Reading side-chain swaps in a nanobody designed against a YopX family protein

The surface covered on this target, a YopX family protein from Paenibacillus polymyxa, was a patchwork of strands and loops mixing aromatic, aliphatic and charged side chains. The binder was a 119-residue nanobody, which reached it with its three CDR loops and part of its framework. All structures and outcomes here are model predictions, and experiments could tell a different story.

Target sequence: MRELKYKFWDREEKRMIGPNLDSERYYIGSYNGLALFDTEREDEDGYTYQMDVEFLQYTGLKDRNGKEAYHKDIVDYEGFLYVIEWDEKNTGFYLAYIRDLHNPESEEHLKGSCITLSTIKSHILEPGKLLLGEDTP

Starting nanobody: EVQLLESGGGLVQPGGSLRLSCAASGRSISTGDLAWFRQAPGKERELVSEINYNGRTRYADSVKGRFTISRDNSKNTLYLQMNSLKPEDTAVYYCNALDLEGSYLYEYWGQGTLVTVSS

In silico complex, binder last:
């Protein structure tokens, strides 16, 4: 049986949580789909706080250094960067070439099995900030 | 933080050559993965070429053999040598950098420089 593990990207606090959750504080609920709750906080109505997180599934594969690879991890394969993405059509993880993420049919994308020959470098891609405060393009 | 500034665009006849430059400031980009993209009117932005921190390069099929990407880390500058230019190379060309900081990979863009290939 494939291990079902998740990491959680907290969009509010900008930090990674898990995969080993503190079960005295956090729990996963099935409330309109999967959600993560923080028992130490309450919302405006007094209910347990539902966290603003992205669920990042374990791929079932480890990189070349034995590190567990998760959905949206950024990996280096033979000198170029890829994002671990989910192929909705074929229902599997694959390596999306970071320079062509918008094109699911890119010839540069790689099979998910290439994860085992890759090195995890980063977990989140963010737009950079300009030194002069101008945004382009 | 990184700022990218392109230059070297202009009007050139078919078969001509241009050299684009992208000067970076704020931080050294010597460890970054650098790229040129282009966008023609009414079309999606497309990758032209990439050079990683180890000097490995990748080119779009449409420019392979005609364009050469290079970097000069001592000048903190990325270049694109464009030879045998065709009208279909007409586009705004953008410099791009991917830079690792902690758990984040930051993406920086330049403002673009226009290349027009026309008789």
């Amino acid at each position: 049986m494939r291990e079902l593990k998740y990491k959680f990207w907290d969009r509010e606090e900008k930090r990674m949580i898990g995969p080993n959750l503190d079960s005295e504080r956090y729990y996963i609920g099935s409330y309109n789909g999967l959600a993560l709750f923080d028992t130490e906080r309450e919302d405006e109505d007094g209910y347990t706080y539902q966290m603003d997180v992205e669920f990042l599934q374990y791929t079932g594969l480890k990189d070349r250094n034995g590190k567990e690879a998760y959905h949206k991890d950024i990996v280096d394969y033979e000198g170029f960067l890829y994002v671990i993405e989910w192929d909705e059509k074929n229902t599997g993880f694959y390596l999306a070439y970071i320079r062509d993420l918008h094109n699911p049919e890119s010839e540069e994308h790689l099979k998910g099995s290439c994860i085992t020959l890759s090195t995890i470098k980063s977990h989140i891609l963010e737009p950079g900030k300009l030194l002069l405060g101008e945004d382009t393009p | 933080e990184v700022q990218l500034l392109e230059s070297g665009g202009g009007l050139v006849q078919p078969g001509g050559s241009l050299r684009l430059s992208c000067a970076a400031s704020g931080r050294s980009i010597s460890t970054g993965d650098l790229a040129w993209f282009r966008q023609a009117p009414g079309k999606e932005r497309e990758l032209v070429s990439e050079i990683n921190y180890n000097g490995r390069t990748r080119y779009a099929d449409s420019v392979k053999g005609r364009f050469t990407i290079s970097r000069d880390n001592s000048k903190n500058t990325l270049y694109l040598q464009m030879n045998s230019l065709k009208p279909e190379d007409t586009a705004v060309y953008y410099c791009n950098a991917l830079d690792l900081e902690g758990s984040y990979l930051y993406e920086y863009w330049g403002q673009g420089t226009l290349v027009t290939v026309s008789s």

Residues are numbered sequentially along each chain, without an antibody scheme. At the start, CDR2 lay against the target's F80 and Y97, CDR3 ran along its S122 to G128 stretch, and several binder residues surrounded its R99. Each variant was built on and compared with the reference, the leading design at that point.

The first variant combined L100I, S103G and Y104I in CDR3. L100 had grazed the target's K121 and S122, and S103 had made backbone hydrogen bonds with target S122 and H123. Y104 had rested on target W9, I124 and E126 and hydrogen-bonded to the K14 backbone. The variant outperformed the start in silico and became the reference. I100 settled against K121 and S122, G103 kept the S122 bond, and I104 only brushed S122. The tyrosine's contacts were apparently dispensable, though no single swap could be credited.

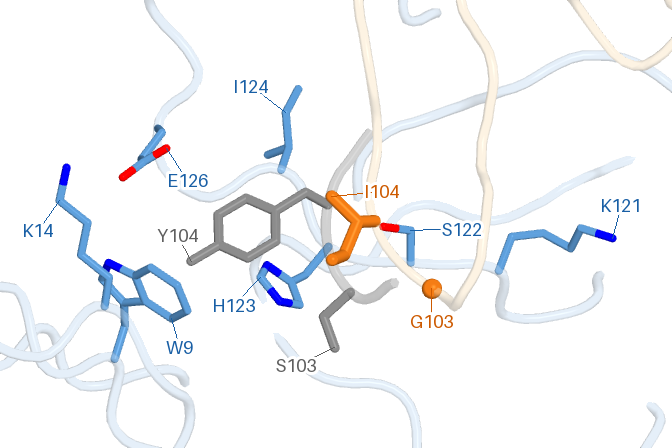
Y104I and S103G near target W9, K14 and K121 to I124, with old side chains gray, new ones orange and target residues blue. Dashes in these pictures mark polar contacts in a single prediction; only those that persist from model to model count as bonds in the text.

Next came L34G, A35S and R58G. L34 and A35, in CDR1, had been at the fringe of target R99, while R58 in CDR2 had lain on target F80 and Y97 and formed a salt bridge with E108. Predicted affinity fell sharply. S35 gained a hydrogen bond to R99, but G58 held no lasting contact, and binder D33 lost its backbone hydrogen bond and salt bridge to R99. Removing the long, charged side chain at 58 was a plausible part of the cost.

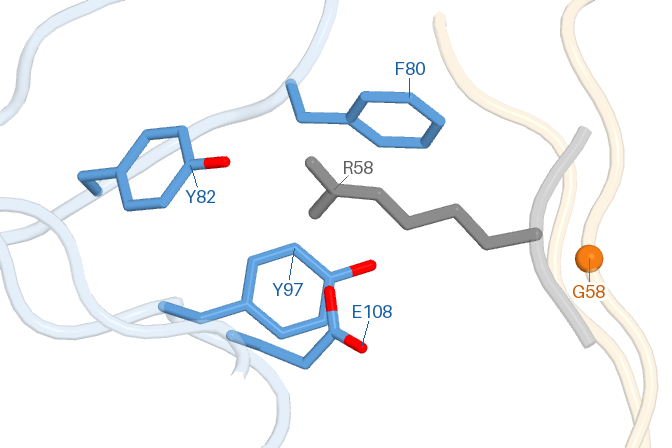
R58G with target F80, Y82, Y97 and E108.

E50D shortened a CDR2 residue that had touched target F80, hydrogen-bonded to Y97 and formed a salt bridge with R99. It came out behind in the prediction. D50 kept the F80 and Y97 contacts but lost R99, and binder D33's salt bridge went too. Aspartate has the same charge with one methylene less, so reach probably mattered here.

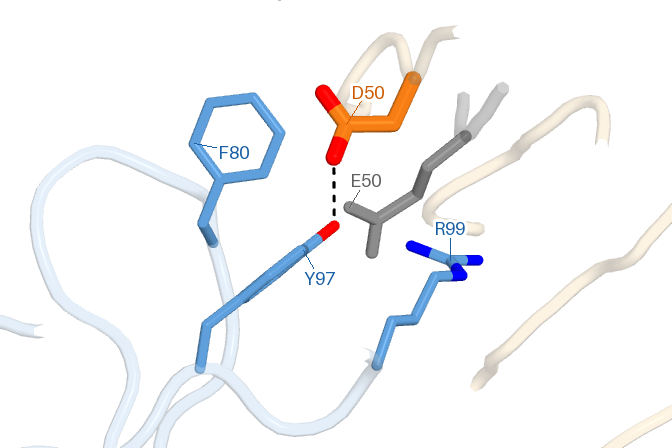
E50D with target F80, Y97 and R99.

A35L enlarged the alanine that had just skimmed target R99. Computed binding went down steeply. The leucine pressed against R99, but the nanobody shifted, parting binder L47 from target Y97 and binder I100 from target S122. There was probably too little room for a bulky group beside that arginine.

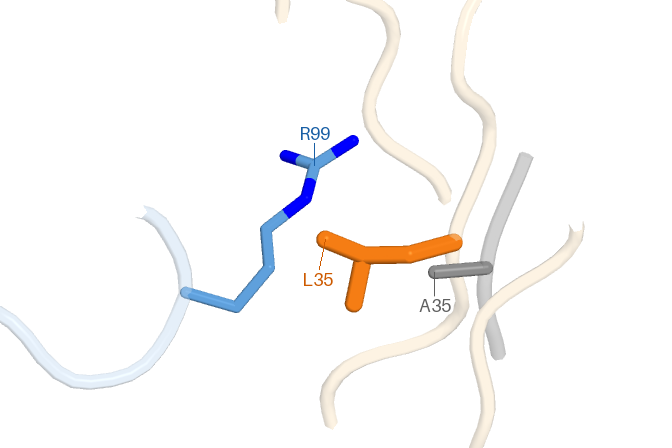
A35L beside target R99.

Another variant joined Y53F in CDR2 with N96P and G103Y in CDR3. Y53 had lightly touched target D76, N96 had hydrogen-bonded to target R99, and G103's backbone had bonded to target S122. It underperformed badly in silico. The nanobody bound in a different arrangement, with F53 off the target, P96's backbone bonded to R99, and Y103 against target W9, K14, L125 and P127. Proline's rigidity or tyrosine's bulk may have reshaped CDR3.

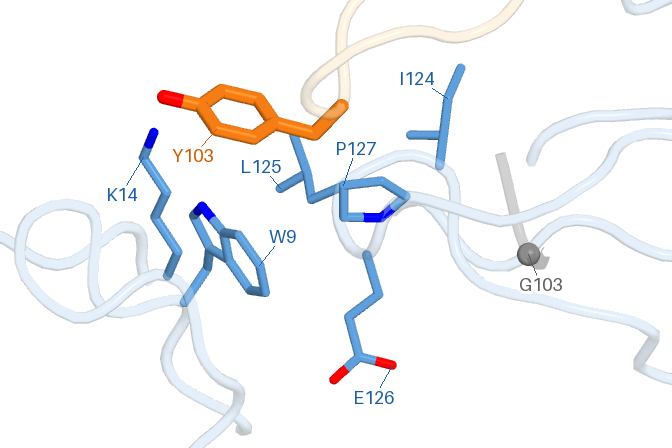
G103Y with target W9, K14 and I124 to P127, the reference binder overlaid on the variant's pose.

L34D put a negative charge in place of a leucine that had made only glancing contact with target R99. Predicted affinity was essentially unchanged. The aspartate stayed just as peripheral and formed no salt bridge, suggesting that this side chain pointed away from the arginine.

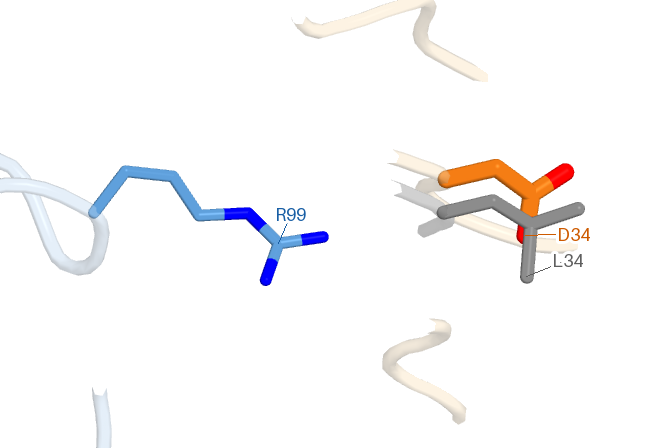
L34D near target R99.

L34M, A35D and R58K revisited the two CDR1 residues bordering target R99 and the arginine spanning target F80, Y97 and E108. This combination came out behind in the prediction. M34 remained marginal, K58 preserved the arginine's contacts, and D35 formed a salt bridge with R99. However, binder D33 lost its backbone bond to R99 and binder L47 left target Y97. A larger residue at 35 may again have disturbed its neighbours, despite the complementary charge.

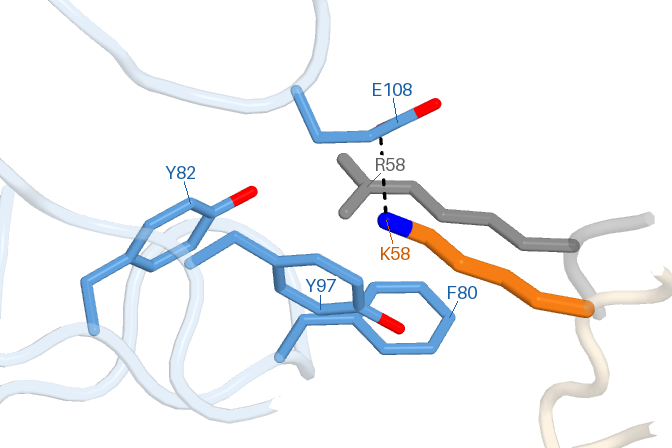
R58K with target F80, Y82, Y97 and E108.

N96T, L98A and G103E were made together in CDR3. N96 had hydrogen-bonded to target R99, L98 had nestled against target I98 and R99, and G103 had held target S122 through its backbone. Computed binding went down by a wide margin. The complex could not be placed reliably, so there were no new contacts to interpret. Disturbing two partners of R99 at once was one possible cause.

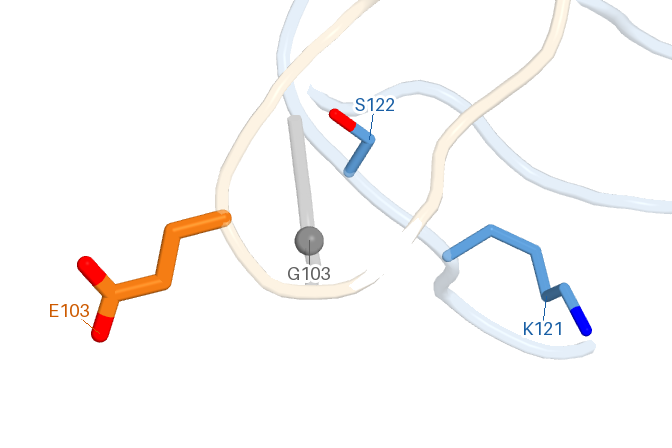
G103E with target K121 and S122, the variant overlaid on the reference's pose.

N52Q lengthened a CDR2 asparagine that had hydrogen-bonded to the backbone of target G79. The variant fell far behind in the prediction. Q52 leaned on target F80 instead, the nanobody moved, and binder I100 lost target S122. A backbone partner has little freedom to adjust, so the longer amide probably could not make the same bond.

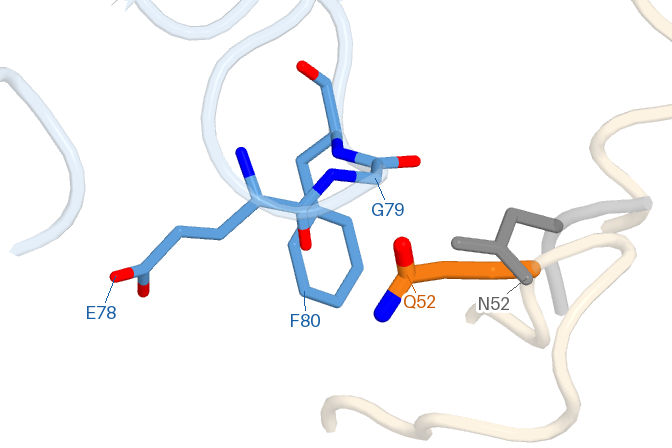
N52Q with target E78, G79 and F80.

N52Q was then paired with R58I and G103N, altering the residues that had held target G79, the F80, Y97 and E108 patch, and S122, respectively. Predicted affinity dropped heavily, and no dependable binding arrangement emerged. Since N52Q had been costly alone, the result said little about the other two swaps.

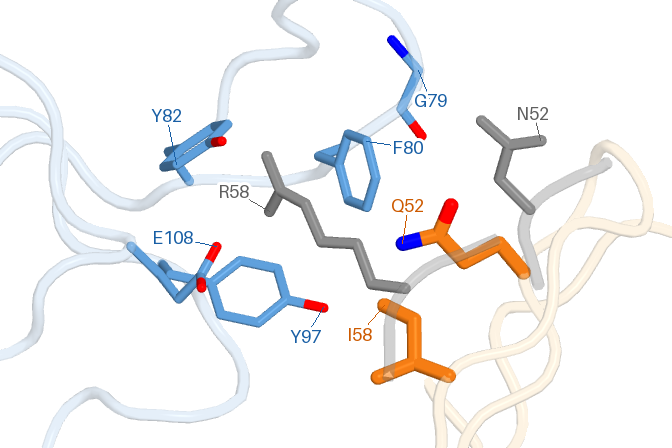
R58I and N52Q with target G79, F80, Y82, Y97 and E108.

Y53I, R58S and L98F followed. Y53 had brushed target D76, R58 had bridged to target E108 across F80 and Y97, and L98 had sat against target I98 and R99. The variant underperformed the reference in silico. F98 kept the leucine's partners and added target L125, but I53 and S58 made no persistent contact. The extra hydrophobic contact perhaps could not offset a short, uncharged residue at 58.

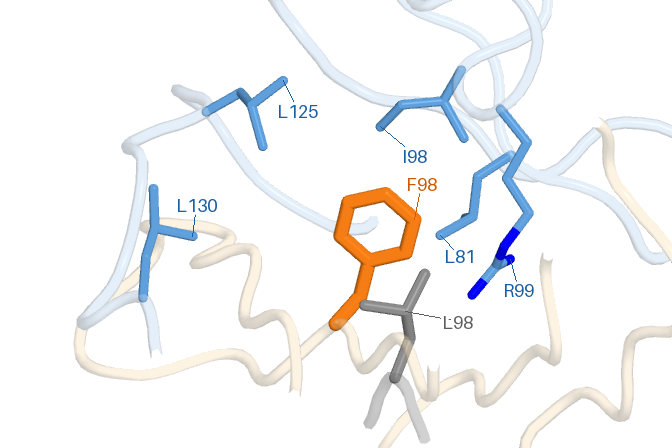
L98F with target L81, I98, R99, L125 and L130.

I104L rearranged the branching of a CDR3 side chain that had scarcely reached target S122. Computed binding stayed about level, and the reference was kept. L104 lay against target P127 and G128, yet these contacts brought no clear benefit, so the position seemed tolerant of either shape.

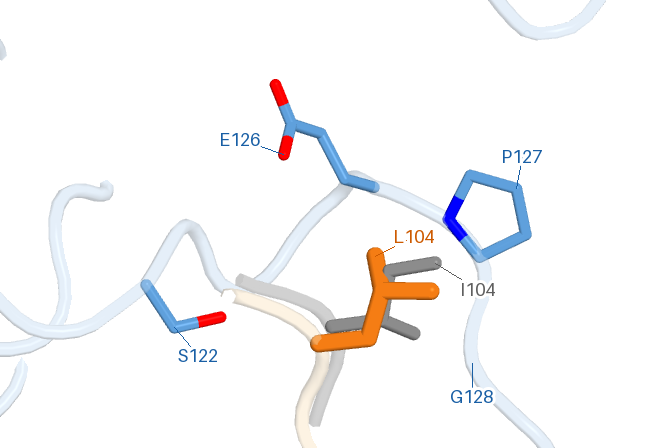
I104L with target S122, E126, P127 and G128.

The next variant carried G32A, N54L and R58K. G32 in CDR1 and N54 in CDR2 had no regular partner on the target, while R58 had engaged target F80, Y97 and E108. Predicted affinity rose, and this became the reference. A32 remained out of contact, L54 covered target G79, and K58 kept the aromatic contacts and salt bridge. Binder N52 gained a hydrogen bond to the target's E78 backbone and closer contact with G79 and F80. A snugger CDR2 was a likely explanation, although the swaps were not tested singly. R58K had also appeared in a losing variant, where its companions may have been responsible.

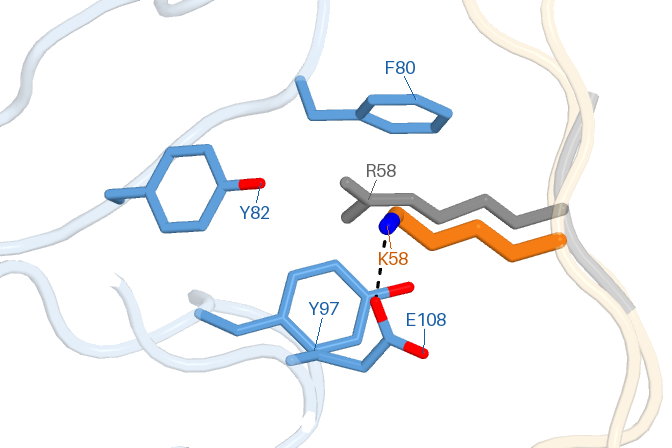
R58K with target F80, Y82, Y97 and E108.

A35Q, N96D and L98Q changed three neighbours of target R99. A35 had skimmed it, N96 had hydrogen-bonded to it, and L98 had touched it along with target L81 and I98. Computed binding went down markedly. Q35 and Q98 both contacted R99, and D96 and binder E107 formed salt bridges with it. But Q98 gave up L81 and I98, binder D33 lost both links to R99, and binder L47 lost target Y97. Crowding and lost hydrophobic contact probably outweighed the added charge pairs.

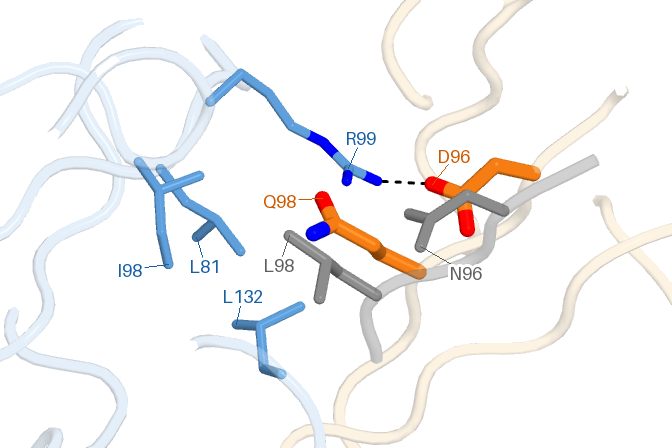
L98Q and N96D with target L81, I98, R99 and L132.

D33N neutralized a CDR1 residue that had held target R99 through both a backbone hydrogen bond and a salt bridge. It came out ahead in the prediction and became the reference. N33 gave up the salt bridge but kept the backbone bond and added one to the backbone of target G79, while binder L98 slipped off target L81. Unlike a carboxylate, an amide can donate a hydrogen bond to a carbonyl, which may explain the gain.

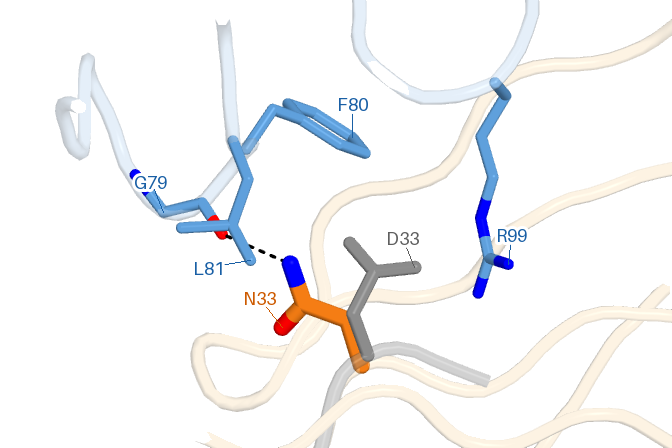
D33N with target G79, F80, L81 and R99.

That design was the best overall, carrying G32A, D33N, N54L, R58K, L100I, S103G and Y104I. It far outperformed the start in silico, and its interface was predicted with confidence.

Final nanobody: EVQLLESGGGLVQPGGSLRLSCAASGRSISTANLAWFRQAPGKERELVSEINYLGRTKYADSVKGRFTISRDNSKNTLYLQMNSLKPEDTAVYYCNALDIEGGILYEYWGQGTLVTVSS

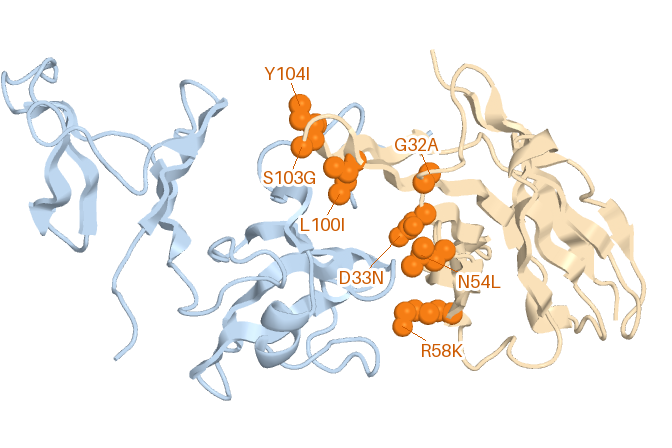
The final complex, with the target pale blue, the binder pale orange and side chains that differ from the start as orange spheres.

The predictions favored a precise fit around the target's R99: a glutamate long enough to reach it at binder position 50, a small alanine at 35 and asparagine at 33. Binder N96 and the hydrophobic L98 completed that site, though neither was varied alone. The target's G79 loop suited short amides at binder 33 and 52, with leucine at 54 alongside. The target's F80, Y97 and E108 patch appeared to want a long, positive side chain at binder 58. Near target K121 and S122, the favored design had isoleucine at 100 and glycine at 103, while binder 34 and 104 tolerated the single swaps tried. The predictions argued against enlarging 35, shortening 50, lengthening 52 or truncating 58, and against adding salt bridges to R99 at the expense of the contacts around it.